Side-chain changes in a minibinder against a Bacillales LytTR-type domain

The starting design was a helical minibinder of 66 residues, modelled against an HTH LytTR-type domain-containing protein from Bacillales. All structures and outcomes described here came from computation, not from laboratory measurement.

Target sequence: MKANIKIIENLKEESCTFYIHKVTSFILDMVSTLENSSDNYLIVNSTHKSEQEKISCSTIIYLEYLERKIFVYTKENIFEIKSPLYKLQHELPDNFIRISKTIIINIHFLNKFSVKANGNLEALLSNGEKVIVSRKYVSSLKNQLKKHSK

Starting design: NLREEFRRGFKKLNRLDRRIVMKQGRINMRRIEEAGLSPRSFMRAMQEALRELIEIIRDLLAKNAQ

In silico complex, binder last:
């Protein structure tokens, strides 16, 4: 089997296509591995029922630590995880950036930001929410944004 | 009278639960607006979203009563 790699700037979705005569167990295993490695999942709790769900990290807009829980905000629902923020931060993909003691954002949902008079930033997320980037975290966020824009 | 039922239940929630219900309401509104529905379908979606929030409120109140 011949493999080629093509780098495409401004690619919006990563993909892999197999040009094959037949589907073998080897090909199925590779597809499974690719699908698992291209997306991370979290096990989250309902905020109001005794239920758990497996959600894709790609659906998460931001996380907020409040009253000893992490709230997970997506485009469709709110979930919760009982965990310290630092522990969950280590499990998240690198597009999740801590912006304060209590908030981690997914930079794929960051629309714009503006500088506040006190040196903080106000970040506008794609769900219309505004979150404050604490002064301590502003430099780290700017560096991470430069890395992901290239 | 879904609106009155919502207001009555919402008043009984603690501060954190009110925050969660309000954020879920905003999420639902954006989803409905982005769907580009006909006026009739939009009104149905708004009513279903309100019923969903009322059910969430009931679940939260029951959870806190234990």
């Amino acid at each position: 089997m011949k493999a080629n790699i093509k780098i495409i700037e401004n690619l919006k979705e990563e993909s892999c296509t197999f040009y094959i005569h037949k589907v073998t167990s080897f090909i199925l295993d590779m597809v499974s591995t690719l699908e698992n490695s291209s997306d991370n999942y979290l096990i989250v709790n309902s905020t109001h029922k005794s239920e758990q769900e497996k959600i894709s990290c790609s659906t998460i807009i931001y996380l907020e630590y409040l009253e000893r829980k992490i709230f997970v905000y997506t485009k469709e629902n709110i979930f919760e995880i009982k965990s310290p923020l630092y522990k969950l931060q280590h499990e998240l993909p690198d597009n999740f950036i801590r912006i304060s003691k209590t908030i981690i954002i997914n930079i794929h949902f960051l629309n714009k930001f503006s500088v506040k008079a006190n040196g903080n930033l106000e970040a506008l997320l794609s769900n219309g929410e505004k979150v404050i980037v604490s002064r301590k975290y502003v430099s780290s966020l700017k560096n991470q944004l430069k890395k992901h824009s290239k | 009278n879904l609106r009155e039922e919502f207001r009555r239940g919402f008043k009984k929630l603690n501060r954190l639960d009110r925050r969660i219900v309000m954020k879920q309401g905003r999420i639902n509104m954006r989803r409905i607006e982005e769907a580009g529905l006909s006026p009739r379908s939009f009104m149905r979606a708004m009513q279903e979203a309100l019923r969903e929030l009322i059910e969430i409120i009931r679940d939260l109140l029951a959870k806190n009563a234990q």

The binder's second helix lay across the target's strands and adjoining loops. Its Leu16, Ile20 and Ile27 covered a patch that included target Leu66, Phe71 and Ile78. Alongside them, binder Arg19 and Lys23 formed salt bridges with target Glu64 and Glu129, while binder Gln24 and Arg30 hydrogen-bonded to the target's backbone. From the third helix, Ile56, Asp59 and Leu60 rested against target His48, and Lys63 paired with target Glu80.

Variant 1. In the presence of K23R+R31K, predicted binding fell sharply. Binder Lys23 had hydrogen-bonded to target Tyr62, leaned on Tyr73 and paired with Glu129. Arginine kept both tyrosines but switched to target Glu64, leaving Glu129 to binder Arg26, while the binder's new Lys31 paired with target Glu76. These contacts did not explain so large a loss, and neither change was tested alone.

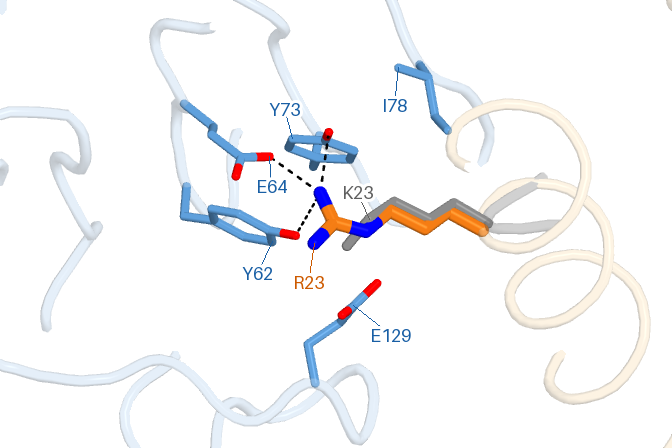
K23R, with the old side chain in gray, the new one in orange and target Tyr62, Glu64, Tyr73, Ile78 and Glu129 in blue. In every panel, a dashed line is a polar contact in that particular model; the discussion ignores those that don't recur across predictions.

Variant 2. With K23I, modelled binding deteriorated relative to the best design so far, still the starting one. Isoleucine packed against target Tyr73 and Ile78 but could not supply lysine's hydrogen bond or salt bridge, and binder Ile20 and Ile27 lost touch with Ile78. The site probably suited a slender chain with a charged tip.

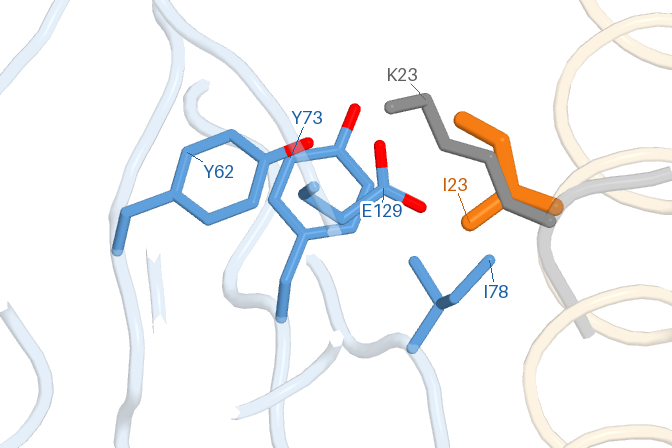
K23I beside target Tyr62, Tyr73, Ile78 and Glu129.

Variant 3. The Q24D+R30L binder was predicted to underperform badly, and no reliable bound arrangement emerged. Binder Gln24 had hydrogen-bonded to the backbone of target Glu76 and Ile78, and binder Arg30 to that of Asn127. Neither aspartate nor leucine has a side chain that normally donates such bonds, though their separate effects were unknown.

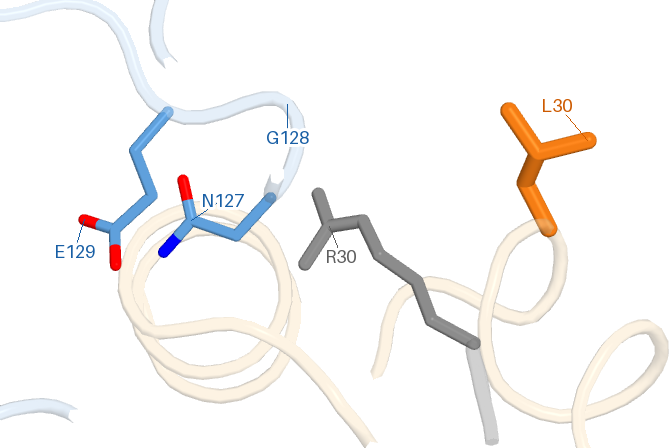
R30L laid onto the earlier design's pose, near target Asn127, Gly128 and Glu129.

Variant 4. D59E made no appreciable difference to expected binding. Glutamate rested on target His48 as aspartate had, suggesting that the binder had room here for a longer acid but gained nothing from it. Asp59 stayed.

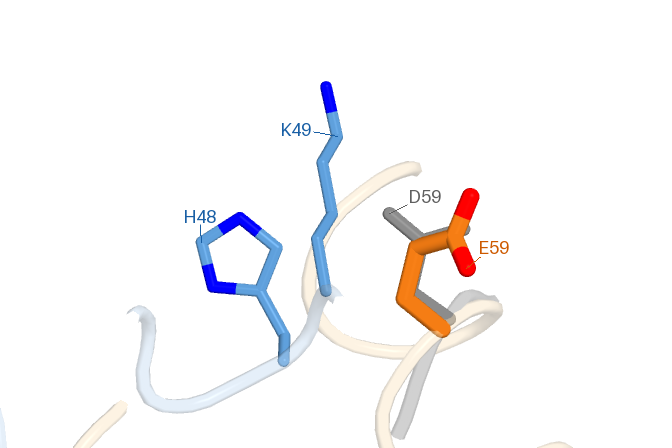
D59E next to target His48 and Lys49.

Variant 5. With K23F+I27R, computed binding appeared greatly diminished, and the binder could not be placed with confidence. Phenylalanine removed the charge that had paired with target Glu129, while arginine put a charge where binder Ile27 had packed against target Glu76 and Ile78. Either could have been responsible.

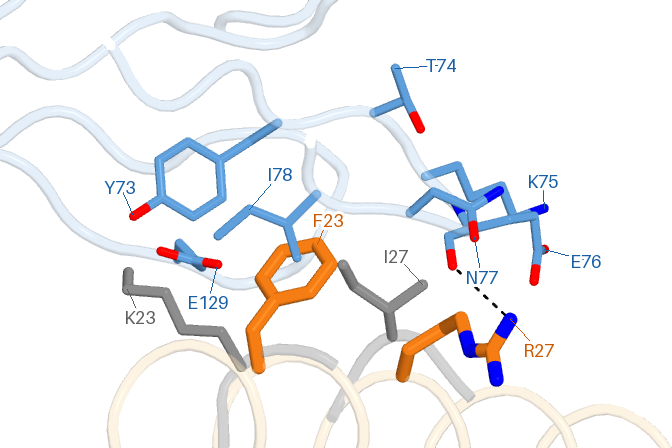
K23F+I27R with target Tyr73 through Ile78 and Glu129.

Variant 6. For L16N+E34S, predicted binding declined. Binder Leu16 had covered target Leu66, Glu67 and Phe71, whereas asparagine offered only a hydrogen bond to Glu67. Binder Glu34 had merely grazed target Lys75, and serine made no lasting contact. Lost hydrophobic packing was the likelier cause, although the changes were not separated.

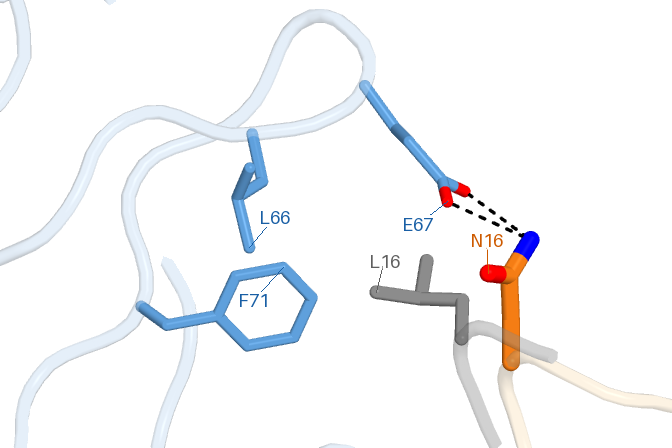
L16N facing target Leu66, Glu67 and Phe71.

Variant 7. I27P performed far below the best design so far in the predictions, giving no dependable model of the complex. Proline lacks the backbone NH that a helix needs, so it probably distorted the binder's second helix as well as disturbing the packing on target Glu76 and Ile78.

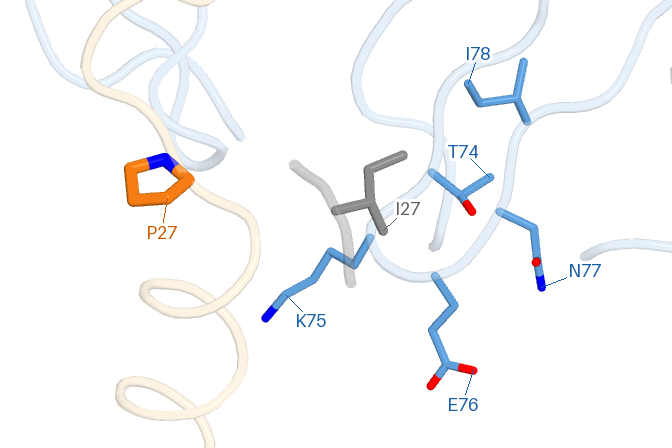
I27P superimposed on the earlier design's pose, beside target Thr74 through Ile78.

Variant 8. R30A gave a better predicted binder and was carried forward. Binder Arg30 had packed against target Asn127 and hydrogen-bonded to its backbone, while alanine hardly reached it. The contacts did not account for the gain, though alanine's strong preference for helices may have helped.

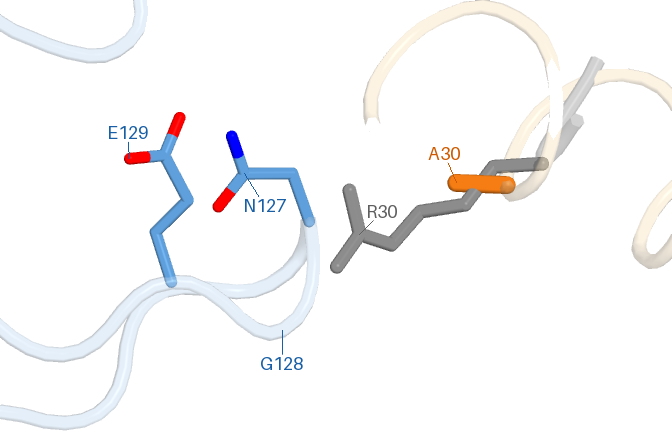
R30A opposite target Asn127, Gly128 and Glu129.

Variant 9. In the presence of I27M+A30R, modelled binding was enhanced again, making this the best design so far. Binder Met27 kept isoleucine's contacts with target Glu76 and Ile78 and added Asn77. The restored Arg30 regained its bond to target Asn127 and touched Gly128, and binder Lys23 now reached target Ile78. Because only Met27 distinguished this variant from the start, it earned the credit for the gain over that design, probably by fitting the loop with a longer, more flexible chain.

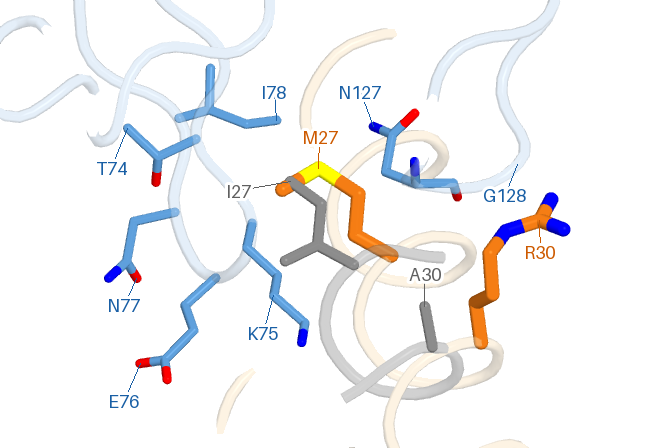
I27M+A30R with target Thr74 through Ile78, Asn127 and Gly128.

Variant 10. With L16V+I20V, expected binding deteriorated. Binder Val16 lost leucine's contact with target Leu66, while Val20 kept the same partners as isoleucine, target Thr47, Phe71 and Ile78. The two smaller side chains probably filled the hydrophobic patch less well, but their individual shares were unresolved.

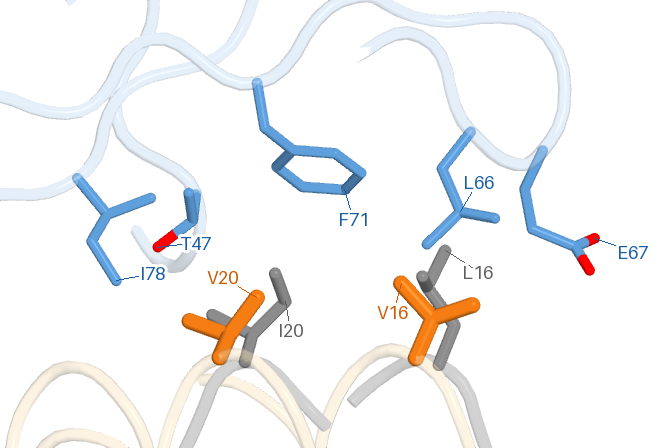
L16V+I20V over target Thr47, Leu66, Glu67, Phe71 and Ile78.

Variant 11. M27E was predicted to underperform severely, with no trustworthy placement on the target. Binder Met27 had lain against target Glu76, Asn77 and Ile78. A carboxylate there would plausibly be repelled by Glu76 and be costly to bury against Ile78.

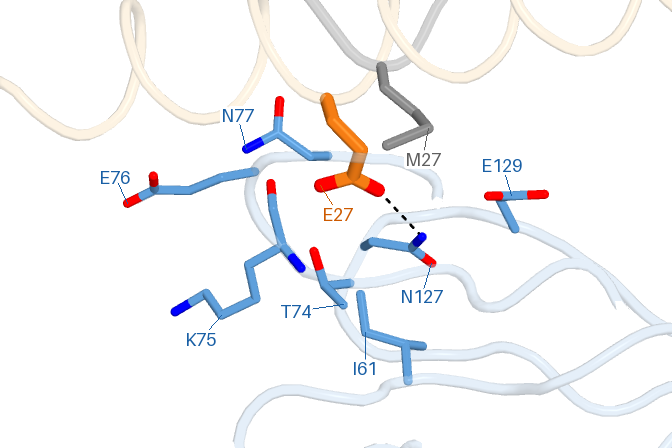
M27E among target Ile61, Thr74 through Asn77, Asn127 and Glu129.

Variant 12. K11P+R19H left computed binding about the same and was not kept. Binder position 11, in the first helix, made no steady contact either way. His19 gave up arginine's salt bridge to target Glu64 and only brushed Leu66, and binder Lys63 lost its bond to the backbone of target Thr47. Both interactions seemed dispensable in this combination.

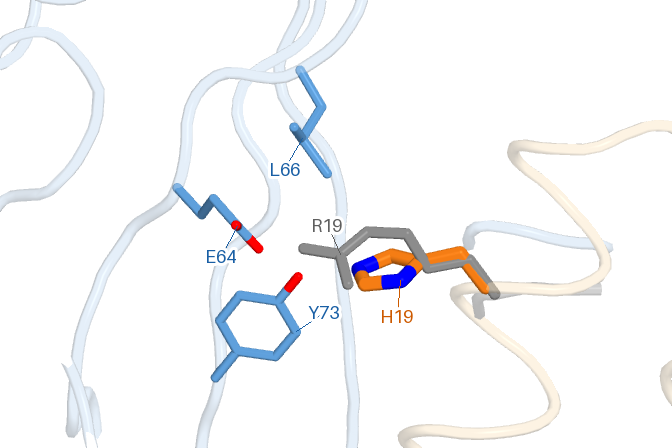
R19H near target Glu64, Leu66 and Tyr73.

Variant 13. With R15E, predicted binding appeared unaffected. Binder Arg15 had formed a salt bridge with target Glu67, and glutamate found no lasting partner. Exposed ion pairs often contribute little because water competes for them, which may explain the tolerance. Arg15 was retained.

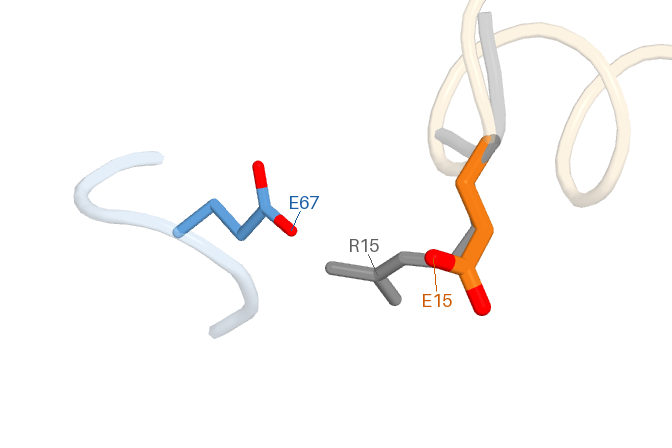
R15E alongside target Glu67.

Variant 14. For R15K+R31N, modelled binding improved, and both changes were carried forward. Binder Lys15 let go of target Glu67. Binder Arg31 had rested on target Glu76, whereas Asn31 packed against Lys75 and hydrogen-bonded to both its backbone and side chain. Binder Glu34 also gained a salt bridge to that lysine. Swapping a positive charge for an amide plausibly made Lys75 easier to engage, though R31N was never tested alone.

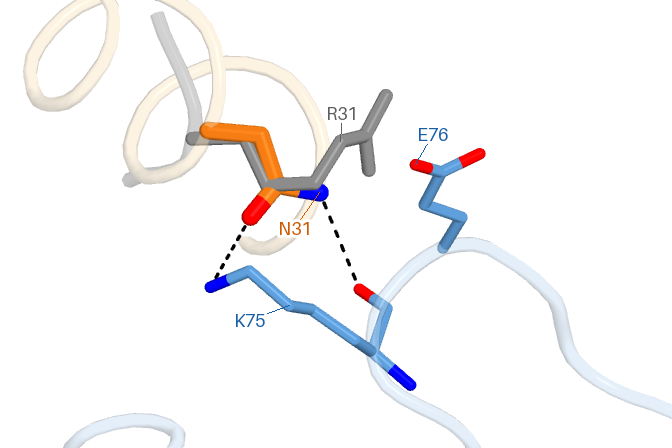
R31N beside target Lys75 and Glu76.

Variant 15. E34I+D59S underperformed the best design so far in the predictions. Binder Ile34 could not form the salt bridge and scarcely touched target Lys75, while Ser59 still met target His48. The missing ion pair was a reasonable explanation, but the loss of the acid at binder position 59 may also have mattered.

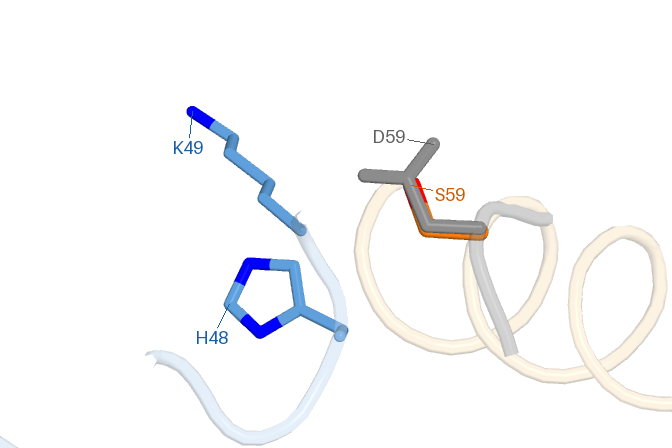
D59S next to target His48 and Lys49.

Variant 16. I20F gave a much worse predicted binder. Binder Ile20 had sat against target Phe71 and Ile78. Phenylalanine kept Ile78 but traded Phe71 for Thr47, and binder Lys23 lost its own contact with Ile78. The rigid ring was probably too bulky for this central position.

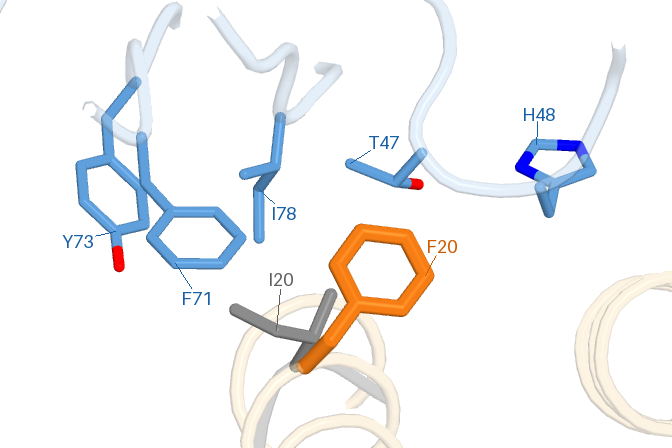
I20F among target Thr47, His48, Phe71, Tyr73 and Ile78.

Variant 17. In the presence of Q24F, expected binding was diminished. Binder Gln24 had hydrogen-bonded to the backbone of target Glu76. Phenylalanine instead packed against target Asn77 and Ile78, and binder Ile20 lost contact with Ile78. The added nonpolar surface apparently did not repay these losses.

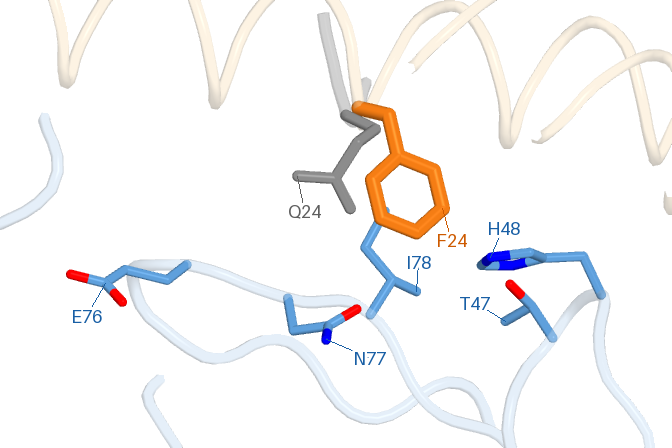
Q24F with target Thr47, His48, Glu76, Asn77 and Ile78.

The best design overall was variant 14, which differed from the start by R15K+I27M+R31N. It was predicted to bind far better than the starting design, with a confidently modelled interface.

Final design: NLREEFRRGFKKLNKLDRRIVMKQGRMNMRNIEEAGLSPRSFMRAMQEALRELIEIIRDLLAKNAQ

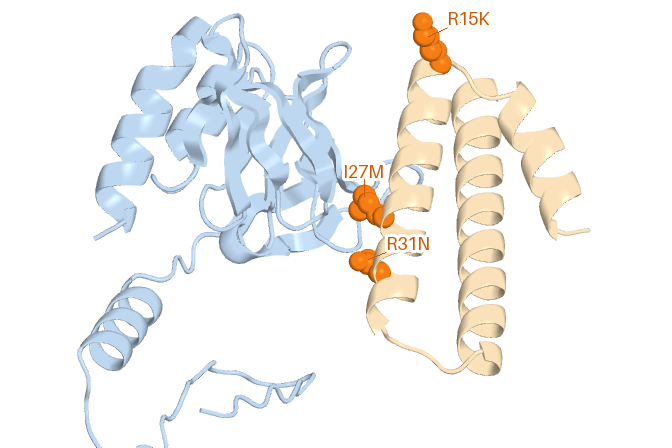
The final complex, with the target in pale blue, the binder in pale orange and side chains that differ from the start as orange spheres.

Against this target, the predictions favored a binder helix with medium-sized aliphatic side chains over target Leu66, Phe71 and Ile78: leucine at binder position 16, isoleucine at 20 and methionine at 27. Around this core they favored specific polar groups, with binder Lys23 reaching target Tyr62 and Glu129, and binder Gln24 bonding to the backbone of target Glu76. The best design also engaged target Lys75 through an amide at binder position 31 and an acid at 34, while its third helix covered target His48.

Binder positions 15 and 19 seemed more forgiving, position 59 accepted either acid, and the hydrogen bond from position 30 was not essential. The predictions argued against aromatic rings at binder positions 20 and 24, proline or glutamate at 27, and isoleucine at 23. With less certainty, since the changes came in pairs, they also discouraged shrinking the hydrophobic core, making position 16 polar, or replacing Lys23 even with arginine.